# Edits to a minibinder against a SAV-6107-like HEPN domain-containing protein

The target was a SAV-6107-like HEPN domain-containing protein from Glycomycetaceae.

Target sequence: MQVKVNLQIPFVGGIEGTWEPDRAERDAAWELYVEMITRVSVVPLGADEGKAREALTSFYQLFAITREILRRHGPAVARGGSKRITFGRIAVAMLNGSVRPVLATWHPLLAAHEERRPDGVDTVAHERGWDRIDELRGEIDKVRRNLTDIAVLLGEVAGVESLLPGDLELPEPREGGAATPPASRRAAP

Starting binder sequence: SSRVERELFNELADTLREVSGEAEEIIASPSFRDAVREAGATLARGDVSALEEFLIDHNLANVLEKYLPSEEVVDVLLALYLFAAR

Folding the sequences together gives this model.
């Protein structure tokens, strides 16, 4: 199986080429995909929604998630001998190019602002009042868009293996039970 | 240096030799050796949060980017992640 890759990752540049993921890579891609869509996609992006701190925390978690996936699947998903594209290379490029720069710049800046919160001021209100909050939210949005592109690729890789005819032979329903609407469908053998 | 630091250094040096014709220059540089020592010390403490903070704030990527194109930097960082995942 071959998958075309065409990703643009900040600071890393383009990752372009053909990826031939093996079974372990497809399994690792599925795990990272699930973690990304359940965490990144549930963080609100609107001006009045959610906290930027929560978005940064979600990005921090991708480092630990990626490390655990690499630990469980071992070097097979990361080093492909002569392969130029592997799950491990894509995942590390994601962390180093898309995620690390926003965390390195903005985590300490936001933390310094948080340290100045007056007693009695709600944390959401304090964050919204920061003169740099719109800039940070813009950078978070850029990261989320890059992560979405990567998640789409990972889902395609995991889904393509799941759709292979030999691997996805579903049992056909038995036709002895209930009356069905008239259908053009052939009776299963 | 500790056993973890030496093993990490050897792993990253081997990776550099595979990906770059400038490997020996990078391996010999004080900035690379200091960054690897710091990464290895963080790993030897076993503190996952400290490793993540090191990778974000003062990580090996900043040093490698002075010598290598981004694709080769990713390869060396991958070797660090695989080492840390053991």
């Amino acid at each position: 199986m071959q998958v075309k890759v065409n990703l643009q990752i900040p600071f890393v540049g383009g990752i372009e080429g053909t990826w031939e993921p093996d079974r372990a890579e497809r399994d690792a891609a599925w795990e990272l995909y699930v973690e990304m869509i359940t965490r990144v996609s549930v963080v609100p992006l609107g001006a009045d929604e959610g906290k930027a701190r929560e978005a940064l925390t979600s990005f921090y978690q991708l480092f630990a998630i990626t490390r655990e996936i690499l630990r469980r699947h071992g070097p097979a998903v990361a080093r492909g001998g002569s392969k130029r594209i592997t799950f491990g290379r894509i995942a590390v490029a994601m962390l180093n190019g898309s995620v690390r720069p926003v965390l390195a710049t903005w985590h300490p800046l936001l933390a310094a602002h948080e340290e100045r919160r007056p007693d009695g001021v709600d944390t959401v209100a304090h964050e919204r009042g920061w003169d740099r909050i719109d800039e940070l939210r813009g950078e978070i949005d850029k990261v989320r868009r890059n992560l979405t592109d990567i998640a789409v690729l990972l889902g395609e890789v995991a889904g393509v293996e799941s759709l292979l005819p030999g691997d996805l032979e579903l049992p056909e329903p038995r036709e002895g039970g209930a009356a069905t609407p008239p259908a053009s469908r052939r009776a299963a053998p | 240096s500790s056993r973890v630091e030496r093993e990490l250094f050897n792993e990253l040096a081997d990776t550099l030799r595979e990906v770059s014709g400038e490997a020996e220059e990078i391996i010999a540089s004080p900035s690379f050796r200091d960054a690897v020592r710091e990464a290895g010390a963080t790993l030897a403490r076993g503190d996952v949060s400290a490793l993540e903070e090191f990778l974000i704030d003062h990580n090996l990527a900043n040093v490698l980017e002075k010598y290598l194109p981004s694709e080769e930097v990713v390869d060396v960082l991958l070797a660090l992640y695989l080492f840390a995942a053991r």

All structures and binding effects described here were predicted by computation, not measured in a laboratory.

## Ala85Arg

Binder Ala85, in helix 5, rested against target Leu70 and Arg71. The Ala85Arg form was predicted to perform far worse than the starting design. No reliable binding arrangement emerged, perhaps because the long, positive side chain was crowded and repelled beside target Arg71.

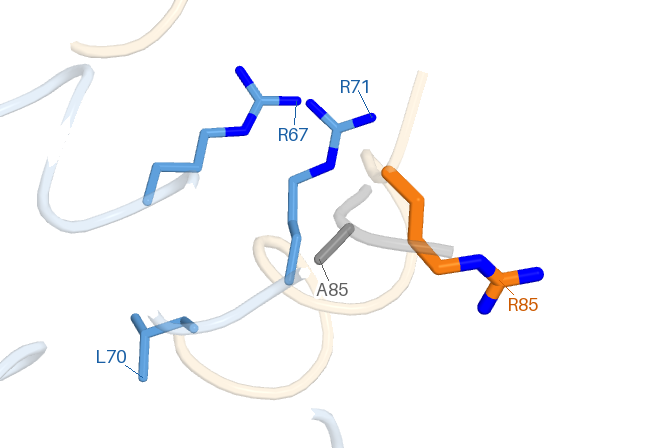
Ala85Arg near target Arg67, Leu70 and Arg71, with the old side chain gray, the new one orange and target residues blue. Throughout, dashed lines are the polar contacts of just the one model drawn; the text follows the consensus of the predictions, so the two can differ.

## Ser31Glu

Binder Ser31, in helix 3, had no stable contact with the target. Ser31Glu presumably made the binder superior to the starting design, and it was carried forward. Glu31 also stayed off the interface, so its own contacts did not explain the gain. The binder shifted, bringing its Ala50 and Leu51 against target Tyr60 and its Glu53 against target Ala64, while its Val48 and Glu52 lost contacts.

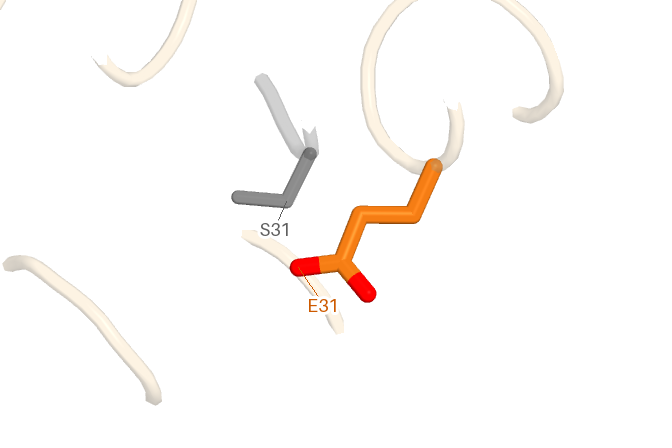
Ser31Glu, with no target residue close enough to be drawn.

## Asp75Trp

Binder Asp75, in helix 5, formed a salt bridge with target Arg89. With Asp75Trp, binding was expected to weaken sharply relative to the best design so far. The variant could not be placed reliably, probably because a bulky, neutral ring had replaced the arginine's charge partner.

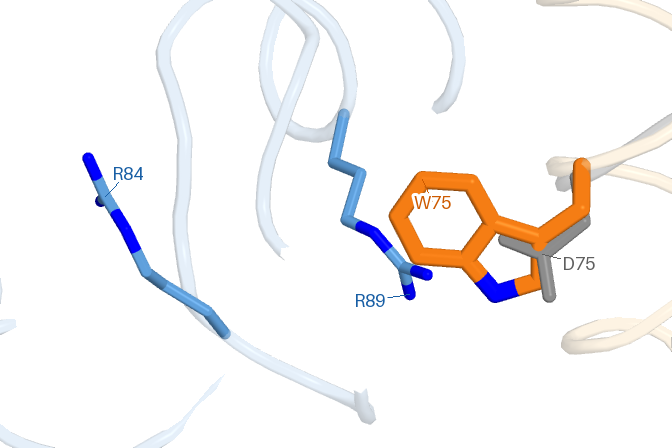
Asp75Trp, laid onto the earlier design's pose, near target Arg84 and Arg89.

## Leu82Phe

Binder Leu82, in helix 5, touched target Pro75 and Ala78. The Leu82Phe variant looked like a much worse binder in the prediction. Its placement was uncertain, suggesting that the larger, rigid ring fitted this surface poorly.

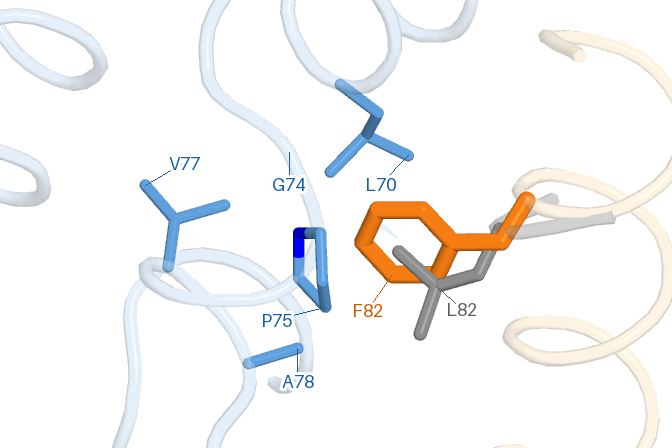
Leu82Phe near target Leu70, Pro75 and Ala78.

## Tyr81Leu

Binder Tyr81, in helix 5, lay against target Thr66, Arg67, Leu70, Val92 and Leu95. The Tyr81Leu form was computed to perform far worse than the best design so far. Leucine retained only target Leu70 and was probably too small to span this largely hydrophobic patch.

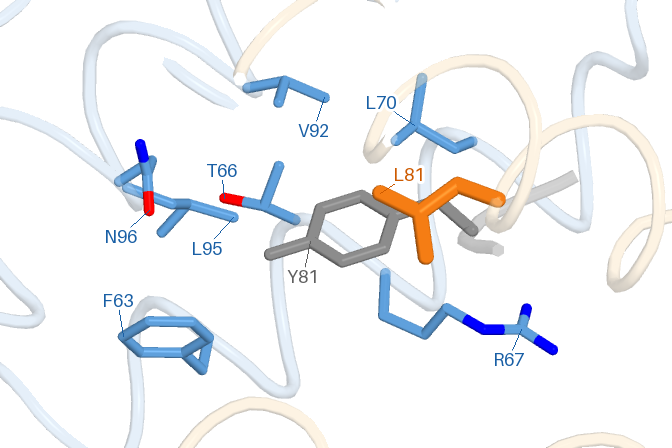
Tyr81Leu among target Thr66, Arg67, Leu70, Val92 and Leu95.

## Tyr81Met

Tyr81Met replaced the same broadly contacting binder ring with a flexible chain. It presumably made the binder inferior to the best design so far. Methionine reached target Arg67 and Leu70, and the binder shifted. Both replacements lost target Val92 and Leu95, suggesting that hydrophobicity could not substitute for the ring's size and shape.

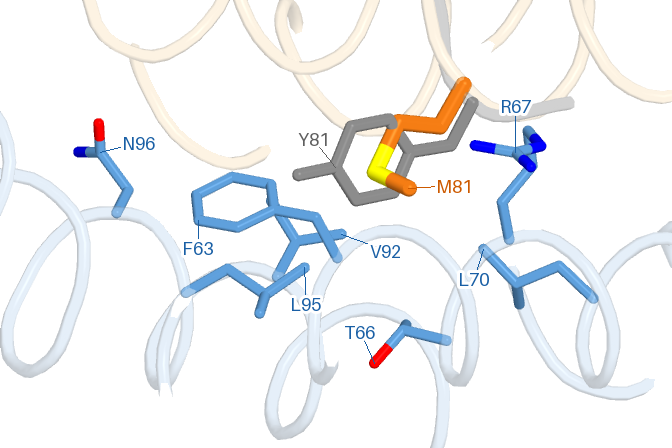
Tyr81Met among target Thr66, Arg67, Leu70, Val92 and Leu95.

## Glu71Met

Binder Glu71, in helix 5, formed a salt bridge with target Lys83. With Glu71Met, binding was expected to weaken greatly. No dependable complex was obtained, possibly because neutral methionine could not pair with the lysine.

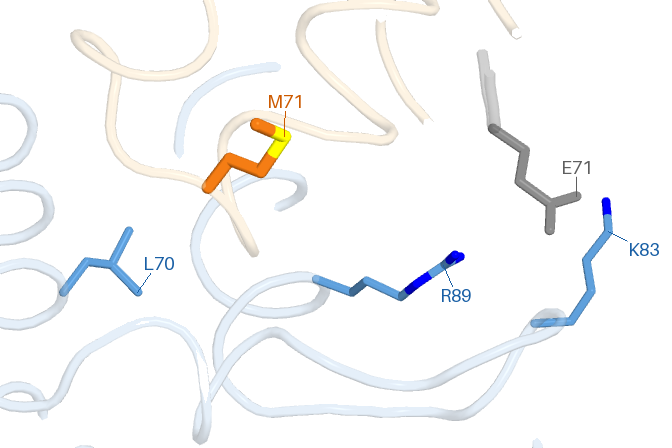
Glu71Met, laid onto the earlier design's pose, near target Leu70, Lys83 and Arg89.

## His58Asn

Binder His58, in helix 4, hydrogen-bonded to target Arg100 and lay against both it and target Ala104. The modelled His58Asn variant looked like a worse binder than the best design so far. Asn58 kept only a backbone hydrogen bond to that arginine, so the lost ring packing probably mattered.

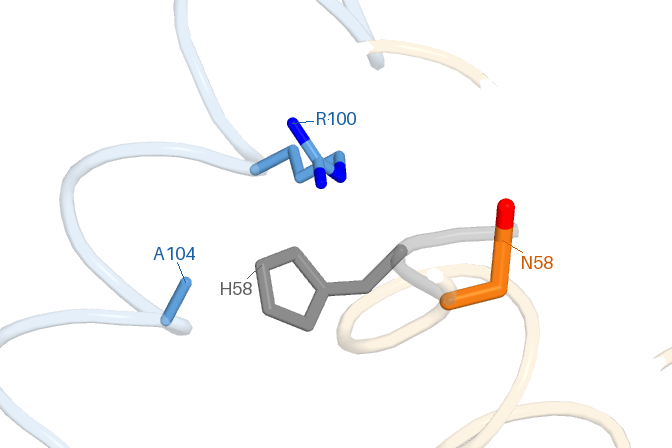
His58Asn beside target Arg100 and Ala104.

## Glu65Tyr

Binder Glu65, in helix 4, formed a salt bridge with target Arg100. The Glu65Tyr form was predicted to perform far worse. Tyrosine hydrogen-bonded to target Asn96 instead, which apparently did not compensate for the lost charge pair.

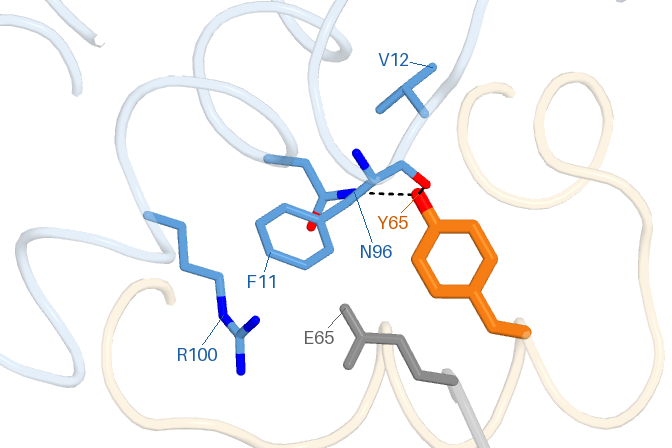
Glu65Tyr near target Phe11, Val12, Asn96 and Arg100.

## Glu53Gln

Binder Glu53, in helix 4, touched target Ala64 and engaged target Arg67 through packing, a backbone hydrogen bond and a salt bridge. Glu53Gln presumably left the binder inferior to the best design so far. Glutamine only grazed target Tyr60. As it resembles glutamate in size, the missing charge was the likely cause.

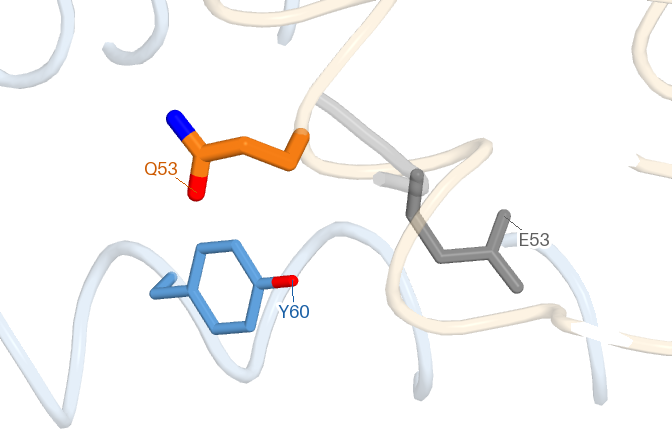
Glu53Gln near target Tyr60, with the old binder laid onto the new pose.

## Glu53Lys

Glu53Lys reversed the charge of the same binder residue, the partner of target Arg67. Binding was expected to weaken relative to the best design so far. Lysine made only marginal contact with the arginine. Together, the two substitutions suggested that this position needed a negative charge.

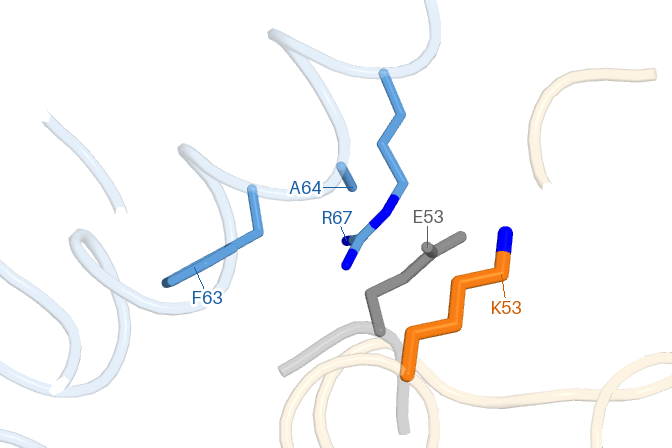
Glu53Lys near target Phe63, Ala64 and Arg67.

## Leu80Ile

Binder Leu80, in helix 5, only brushed target Arg67. The Leu80Ile variant looked like a much worse binder in the prediction. Isoleucine made no lasting target contact, and the binder shifted. So small a contact loss did not explain the outcome, although isoleucine's branch near the backbone may have disturbed the helix.

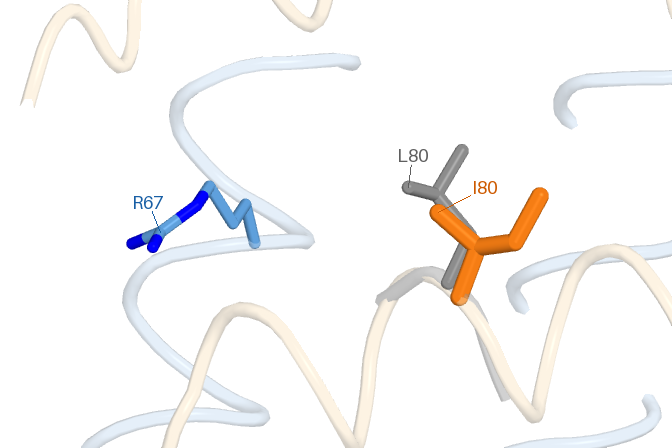
Leu80Ile near target Arg67.

## Glu65Asp

Glu65Asp shortened the binder side chain that paired with target Arg100. This form was computed to perform worse than the best design so far. Aspartate made no persistent target contact, and the binder shifted. Like tyrosine, it lost the salt bridge, suggesting that both charge and reach were needed.

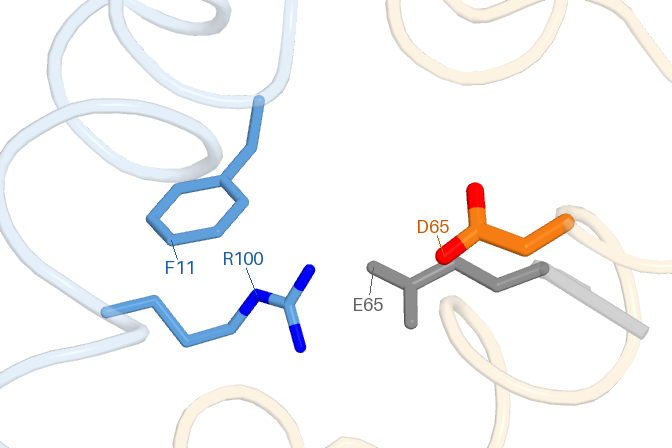
Glu65Asp near target Phe11 and Arg100.

## Leu78Phe

Binder Leu78, in helix 5, sat against target Ala78, Gly88 and Val92. Leu78Phe presumably made the binder far inferior to the best design so far. Phenylalanine touched the same residues, so the contacts did not explain the decline; the ring may have fitted too tightly.

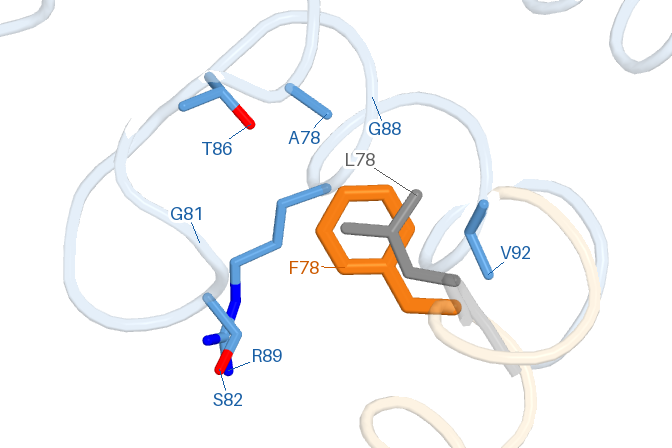
Leu78Phe among target Ala78, Gly88, Arg89 and Val92.

## Ala61Ile

Binder Ala61, in helix 4, lay against target Arg100. With Ala61Ile, binding was expected to weaken sharply. The variant had no reliable placement, perhaps because isoleucine crowded an arginine that binder His58 and Glu65 also engaged.

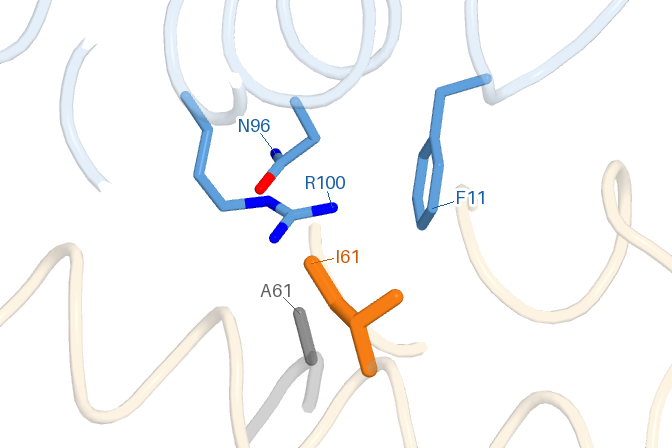
Ala61Ile near target Phe11, Asn96 and Arg100.

## Leu51Glu

Binder Leu51, in helix 4, touched target Tyr60. The modelled Leu51Glu variant looked like a better binder than the best design so far, and the edit was kept alongside Ser31Glu. Glutamate preserved the tyrosine contact. Elsewhere, binder Glu53 reached target Phe63, binder Asp57 formed a salt bridge with target Arg100, and the backbone of binder Ala84 hydrogen-bonded to target Arg67. The benefit may therefore have been indirect.

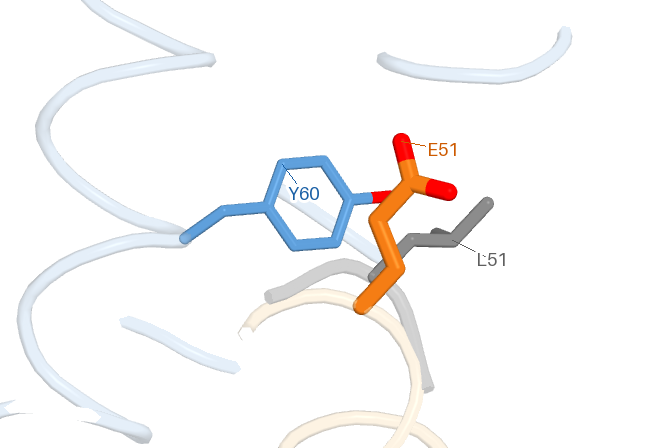
Leu51Glu beside target Tyr60.

## Asp57His

Binder Asp57, in helix 4, touched target Phe63, hydrogen-bonded to target Asn96 and paired with target Arg100. The Asp57His form was predicted to perform far better than the best design so far, and it was retained. Histidine gave up the salt bridge but kept the hydrogen bond and lay against target Phe63, Leu95 and Asn96. Its polar ring probably filled this partly hydrophobic site better. The gain came despite binder Val74 losing target Val12 and binder Ala84 losing its hydrogen bond.

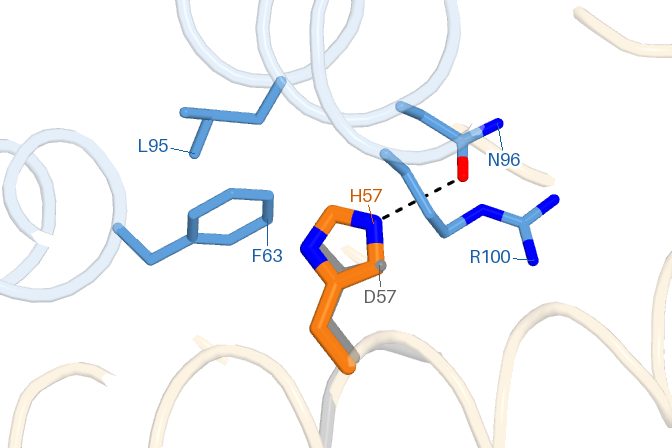
Asp57His among target Phe63, Leu95, Asn96 and Arg100.

## Final design and target preferences

The best design overall was Ser31Glu/Leu51Glu/Asp57His. It was predicted to bind far better than the starting design, with a confidently modelled interface.

Final binder sequence: SSRVERELFNELADTLREVSGEAEEIIASPEFRDAVREAGATLARGDVSAEEEFLIHHNLANVLEKYLPSEEVVDVLLALYLFAAR

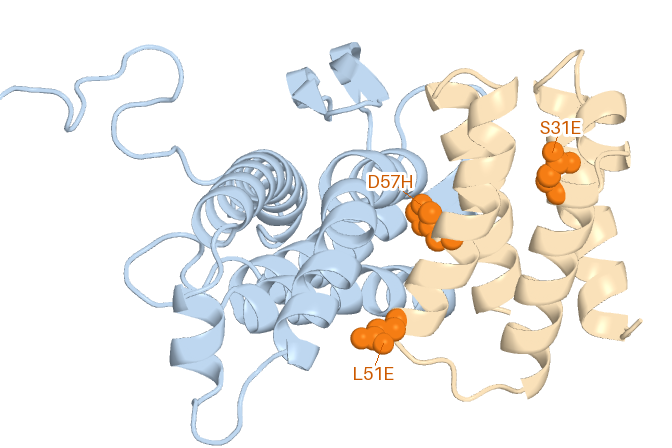
The final complex, with the target pale blue, the binder pale orange and side chains that differ from the start as orange spheres.

Binder helices 4 and 5 carried the interface. The predictions favored acidic side chains opposite the target's basic ones: binder Glu53 with target Arg67, binder Glu65 with target Arg100, and binder Asp75 with target Arg89. Binder Glu71 was also worth keeping, although its bridge to target Lys83 was not among the final contacts.

They favored rings at binder Tyr81, across target Leu70, Val92 and Leu95, at binder His57, against target Phe63, Leu95 and Asn96, and at binder His58, beside target Arg100. Binder Phe54 also made broad contact, including with target Tyr60 and Phe63, but was not varied. Leucine was preferred at binder positions 78, 80 and 82, alanine at 61 and 85, and glutamate, probably for indirect reasons, at 31 and 51.

The predictions argued against enlarging the closely fitted alanines and leucines, replacing binder Tyr81 with a non-aromatic chain, and neutralizing, reversing or shortening the acidic partners. Binder position 57 was the exception, where a ring that could both pack and hydrogen-bond was favored over a salt bridge.